Engineer: How does a nanobody grip a surface where exposed backbone and oily side chains lie among charged residues? The target is an excisionase from Chroococcidiopsis.

Target sequence: MKTANRFQEGDRLLPIEIAKTELEAKLGVGWSRKSIKRKIDQGCPFAWKQGIHYIQIGNKLASVNVDAILRELV

Starting nanobody: EVQLQASGGGLVQAGGSLRLSCAASRSLLDFFYNGWYRQAPGKQRELVASIWSDGTTNYPDSVKGRFAISRDNAENTVYLQMNSLKPEDTAVYYCNTVGDDHRAFWGQGTQVTVSS

Structure prediction before any mutation:
């Protein structure tokens, strides 16, 4: 049975610059604010969902859920 | 540790209103983010409202203009006012909060059922 990715208890909602440090340490380059916005817009490498993987207010990417992102890719 | 108690759900007719409450065991001043989410059977949990410590709010188009989130720091409670309710709003509603350690804490859900 496939488990849906969610915003879970204990998940970390981090400012982009802090999230970039951890994501690049674990996944390699390509986790700047601009790169994340491109991934979201293109739906790659997974289907990004506001309120689960990221929070955007207007045109501003405010924060990301690093644990939800990692669950998609690891 | 933070405990959140969501309440205010129930059965309401389409077009009606409900106000959900999310009471926190600690001061809301400790948190920079509060959100309301909902999950219908067989569907993914979705964000329906968020409020940030600077007062900024965010809503998806499906509820914008009908739902309003607010914080009462004196009562340590986050509210979701839901107006013009539709059968499609039927779900279990959950609140969460995120504090200075950036970790999320969730309350138990409260059932909202909107009859046609």

Analyst: In the starting design, the binder's CDR3 loop pairs backbone to backbone with a target strand, from Gly10 to Leu13. CDR1 and CDR2 cover hydrophobic residues, while the framework meets target loops. All structures and binding outcomes here are computed predictions, not measurements. Numbering is sequential along each chain, with no antibody scheme.

Engineer: The binder's Arg103 hydrogen-bonds to the backbone of target Gly10 and lies against Gly10 and the like-charged Arg12. If R103N were adopted, would it be worth keeping?

Analyst: No, predicted binding declines, and the candidate has no reliable pose. Arginine's reach and hydrogen bond may outweigh any repulsion from Arg12. The start remains the parent sequence, the best so far, on which each swap is made.

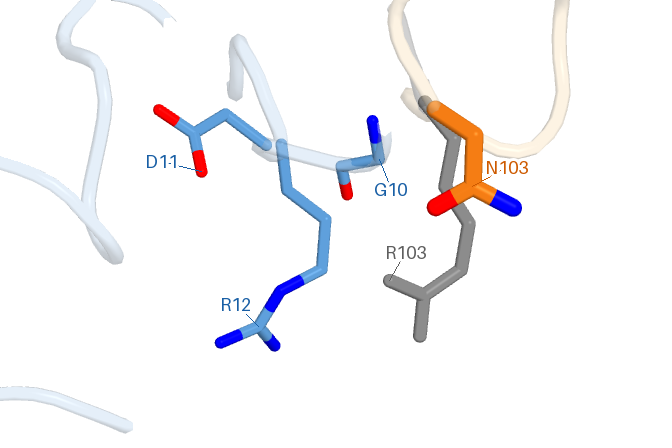
R103N overlaid on the parent pose near target Gly10, Asp11 and Arg12, with the old side chain gray, the new one orange and target residues blue. Only one of the repeated predictions is pictured each time, with dashes for its possible hydrogen bonds; some don't hold up in repeat predictions, and the text doesn't count them.

Engineer: Binder His102 hydrogen-bonds to the backbone of target Leu13 and rests on Leu14 and Pro15. Should H102Y be avoided?

Analyst: No, it boosts predicted binding and enters the parent sequence. Tyrosine keeps the backbone pairing and the packing, loses the other hydrogen bond to Leu13, and reaches target Ile18. The larger ring probably covers this hydrophobic patch better. Binder Gln44 also gains a hydrogen bond to target Arg6.

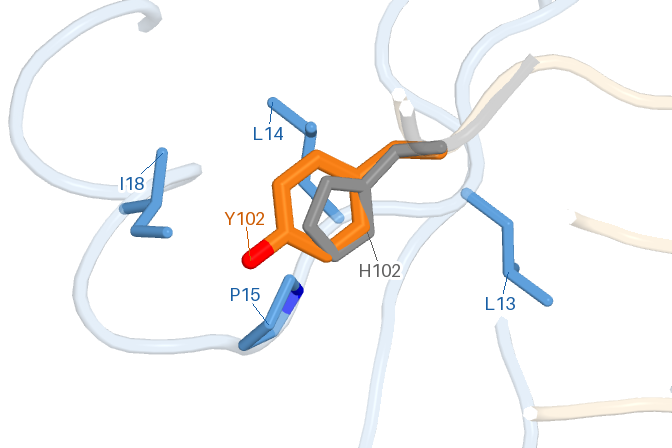
H102Y beside target Leu13, Leu14, Pro15 and Ile18.

Engineer: Y102T with R103K replaces both that ring and the arginine against target Gly10 and Arg12. Weaker or stronger?

Analyst: Much weaker in the prediction, with no trustworthy pose. Threonine lacks the ring's surface, and lysine keeps the charge without arginine's flat hydrogen-bonding tip. Either could be responsible.

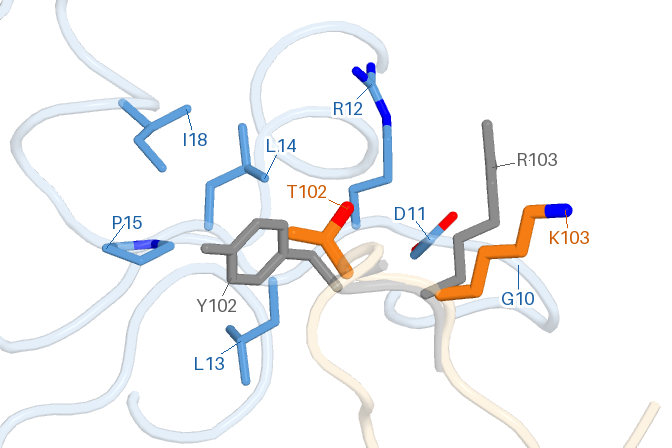
Y102T and R103K overlaid on the parent pose, with target Gly10 through Pro15 and Ile18.

Engineer: In CDR2, Thr56 sits against target Ile57. Is binding enhanced by T56E?

Analyst: No, it is predicted to be greatly diminished, and the binder's placement becomes uncertain. A carboxylate probably pays a price for shedding water beside isoleucine, whereas threonine offers a methyl group.

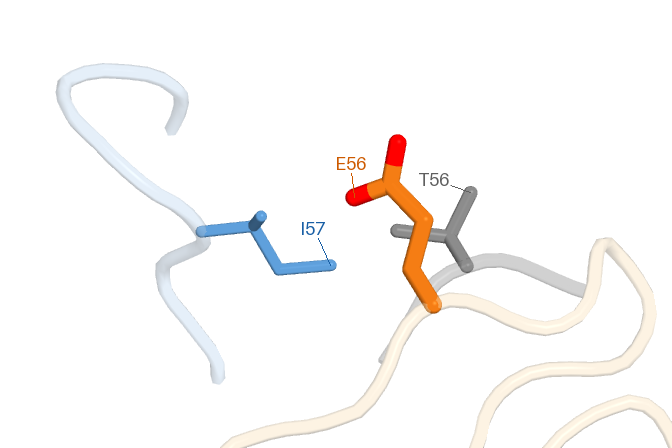
T56E beside target Ile57.

Engineer: Binder Asn58 starts out hydrogen-bonded to the backbone of target Gln56, and Tyr102 covers Leu14, Pro15 and Ile18. Is N58Q with Y102L a neutral change?

Analyst: No, the pair is computed to be highly detrimental, leaving no dependable pose. A longer amide might miss its partner and leucine might cover too little, but this candidate cannot separate the two.

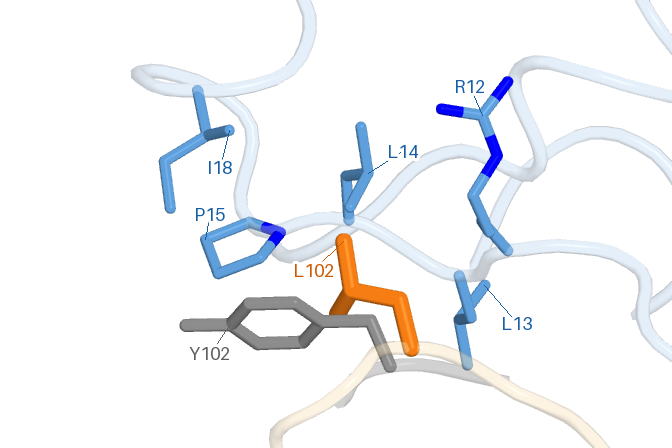
Y102L overlaid on the parent pose, with target Arg12 through Pro15 and Ile18.

Engineer: Can Y102L alone, replacing the ring on that same patch, be regarded as beneficial?

Analyst: No, predicted binding falls steeply, again without a settled pose. This swap suffices for a large loss without N58Q. Leucine is hydrophobic too, so the patch seems to need a ring's flat shape as well.

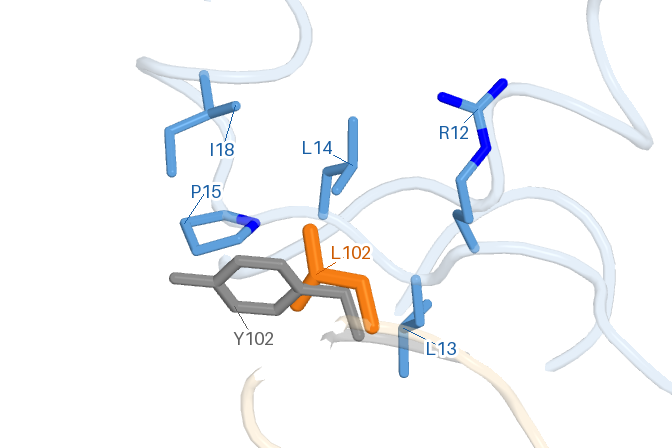
Y102L alone, overlaid on the parent pose near target Arg12 through Pro15 and Ile18.

Engineer: Arg103 contacts target Gly10 and Arg12, while binder Phe105 only grazes target Glu9. Would R103T with F105Y be worth keeping?

Analyst: No, modelled binding declines. Threonine still touches Gly10 but gives up the hydrogen bond and the Arg12 contact. Tyr105 remains marginal to Glu9, and binder Gln44 settles against target Arg6. Losing arginine is the likelier cause, given R103N, though it isn't isolated here.

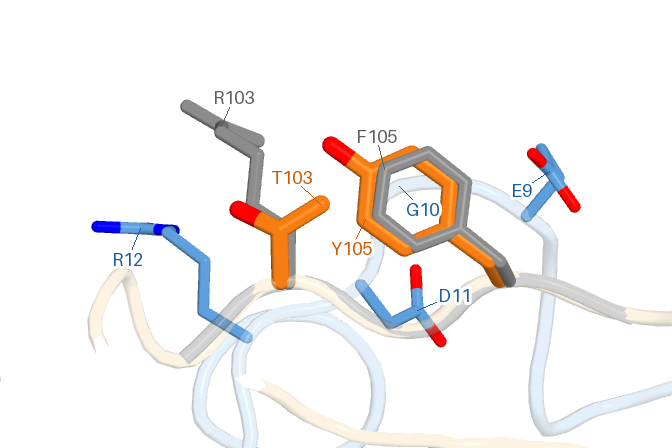
R103T and F105Y with target Glu9, Gly10, Asp11 and Arg12.

Engineer: Binder Ala104 touches target Phe7 and pairs with the backbone of Gly10 and Asp11. Should A104V be avoided when combined with Y102L on the Leu14 patch?

Analyst: Yes, the combination is expected to bind far more weakly, and no convincing pose emerges. Y102L already does that alone, so this says little about valine.

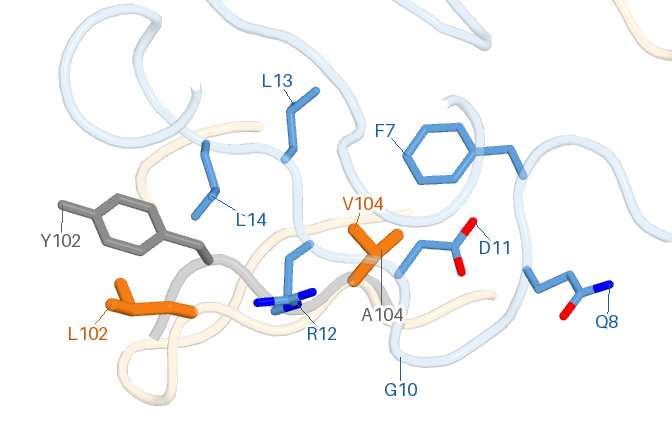
Y102L and A104V overlaid on the parent pose, with target Phe7, Gln8 and Gly10 through Leu14.

Engineer: In CDR1, Tyr33 lies across target Leu13 and Ile55. Is the binder weaker or stronger with Y33N?

Analyst: Weaker, by prediction, and its pose is uncertain. A short polar amide is probably a poor cover for two aliphatic side chains.

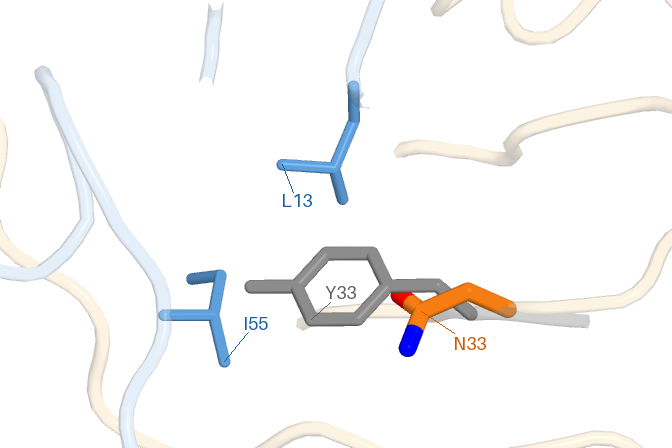
Y33N beside target Leu13 and Ile55.

Engineer: Phe105 makes only glancing contact with target Glu9. Does F105H enhance binding?

Analyst: Yes, predicted binding is enhanced, and His105 joins Tyr102 in the parent sequence. Histidine both rests against Glu9 and hydrogen-bonds to it. Its ring nitrogen plausibly supplies a well-placed donor, which phenylalanine lacks and tyrosine's more distant hydroxyl did not provide.

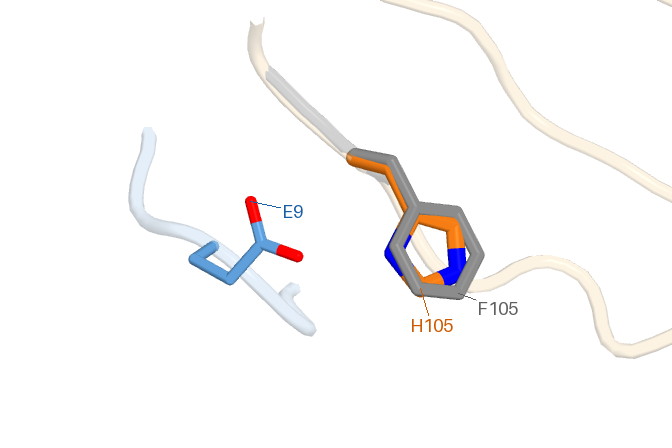
F105H beside target Glu9.

Engineer: Tyr102 still pairs with target Leu13 and covers Leu14, Pro15 and Ile18. Is Y102I neutral?

Analyst: No, it is very detrimental in the prediction. Isoleucine preserves the backbone pairing and touches Arg12 and Leu14, but loses Pro15 and Ile18. Pairing alone appears insufficient without a side chain extending across the patch.

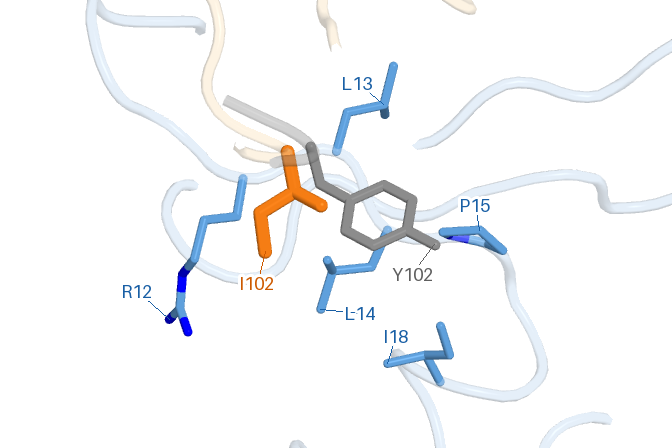
Y102I with target Arg12 through Pro15 and Ile18.

Engineer: With Tyr102 and His105 now in place, Arg103 still contacts target Gly10 and Arg12. Can R103N be considered beneficial in this setting?

Analyst: No, the predicted loss is large this time, and the pose is unreliable. The improved neighbors do not seem to compensate for arginine's contacts.

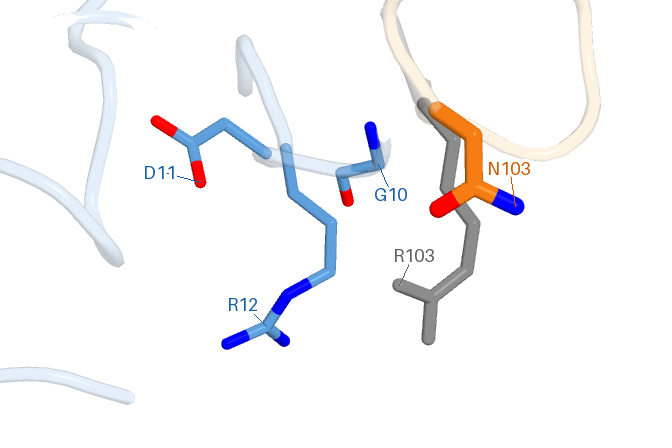
R103N overlaid on the updated parent pose near target Gly10, Asp11 and Arg12.

Engineer: Asn58 now merely brushes target Gln50, Gln56 and Ile57, while Ala104 touches Phe7 and pairs with Gly10 and Asp11. Would N58L with A104V be worth adopting?

Analyst: Not especially; computed binding barely changes, so the parent sequence stays. Leu58 skims Gln50, Ile55 and Gln56. Val104 keeps the pairing and the Phe7 contact, and adds packing against Glu9 and Asp11. Those polar neighbors may offer little reward for extra carbon, though the swaps could also offset each other.

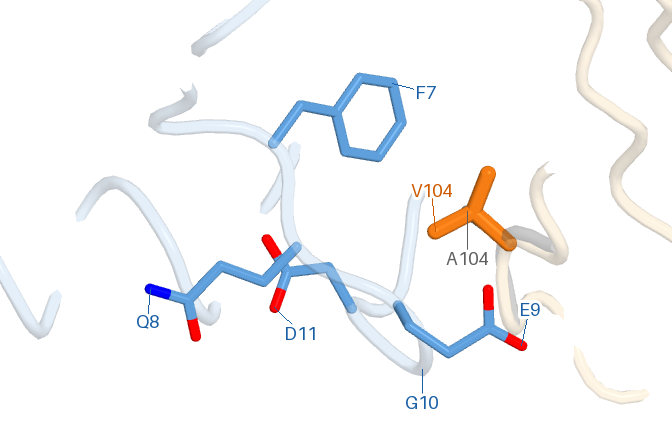
A104V with target Phe7 through Asp11.

Engineer: Binder Phe32 hardly meets target Leu13, whereas Tyr33 rests on Leu13 and Ile55. Should F32R with Y33F be avoided?

Analyst: No, together they boost predicted binding, and both enter the parent sequence. Phe33 keeps the same packing partners, suggesting that the hydroxyl is dispensable. Arg32 makes no persistent contact with the target. The contacts don't explain the gain, and neither swap can be credited alone.

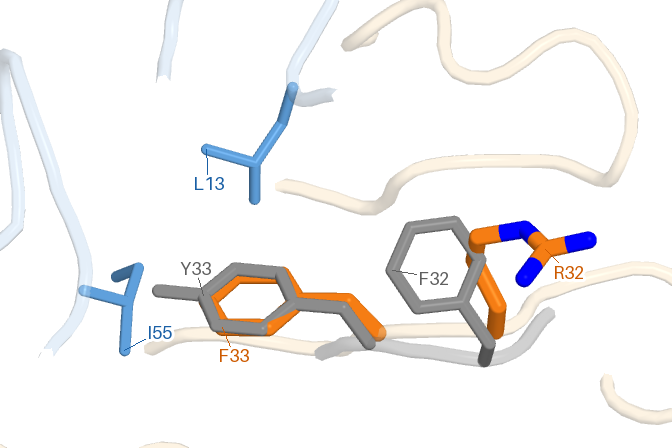
Y33F and F32R with target Leu13 and Ile55.

Engineer: Binder Asn96 lightly touches target Phe7, and Tyr102 spans Leu14, Pro15 and Ile18. Weaker or stronger with N96Q and Y102L?

Analyst: Weaker, as modelled. Gln96 packs against Phe7, while Leu102 holds the Leu13 pairing and touches Leu14 and Pro15 but misses Ile18. That fits the apparent preference for a ring. The loss is milder than with Y102L alone, but the parent sequence has changed too, so N96Q cannot take the credit.

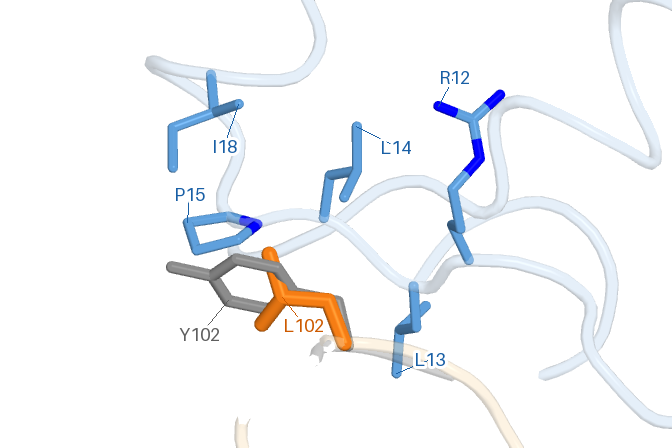
Y102L with target Arg12 through Pro15 and Ile18.

Engineer: Ala104 sets its methyl against target Phe7 and its backbone against Gly10 and Asp11. Is binding enhanced by A104G?

Analyst: No, predicted binding is essentially unaltered, and alanine stays. Glycine keeps the backbone bonds but loses Phe7. Binder Phe33 also loses its packing on target Leu13, and binder Tyr37 its packing on Phe7. Together with the valine result, this suggests that position 104 contributes mainly through its backbone.

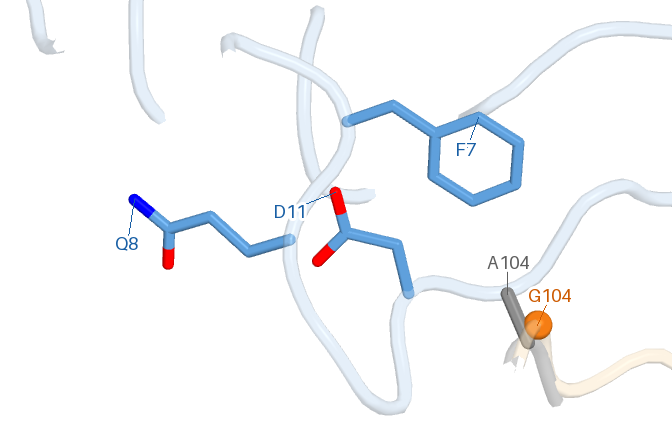
A104G with target Phe7, Gln8 and Asp11.

Engineer: Which design comes out best overall?

Analyst: The one carrying F32R, Y33F, H102Y and F105H. It is predicted to bind far better than the start, with moderate confidence in the interface.

Final sequence: EVQLQASGGGLVQAGGSLRLSCAASRSLLDFRFNGWYRQAPGKQRELVASIWSDGTTNYPDSVKGRFAISRDNAENTVYLQMNSLKPEDTAVYYCNTVGDDYRAHWGQGTQVTVSS

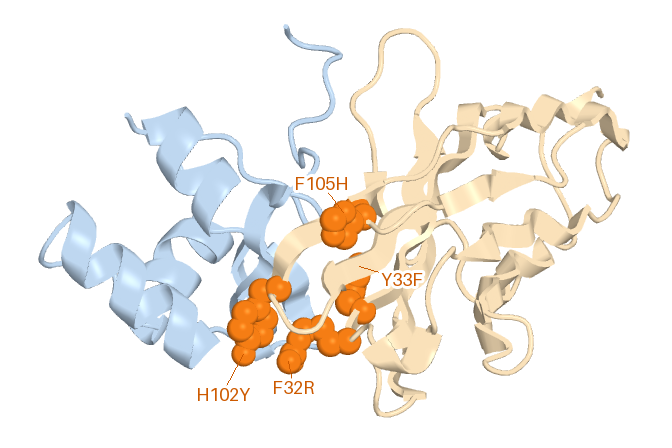
The whole final complex, with the target pale blue, the binder pale orange and side chains that differ from the start as orange spheres.

Engineer: What does this target want from a binder?

Analyst: The predictions favor a CDR3 that pairs with the target backbone at Gly10, Asp11 and Leu13 and presents suitable side chains along it. That means an aromatic ring at binder position 102, with tyrosine the best tried, over Leu14, Pro15 and Ile18. It also means arginine at 103 despite the nearby Arg12, a small residue at 104, and histidine at 105 to hydrogen-bond with Glu9.

Outside CDR3, they favor an aromatic residue at 33 over Leu13 and Ile55, and threonine over glutamate at 56 against Ile57. Arg32 comes along with Phe33, its own value unresolved. Binder Tyr37, Trp52, Val98 and Trp106 also carry modelled contacts, but no swap tests them.

The predictions argue against aliphatic replacements at 102, shortening Arg103, a small polar residue at 33, and a negative charge beside target Ile57.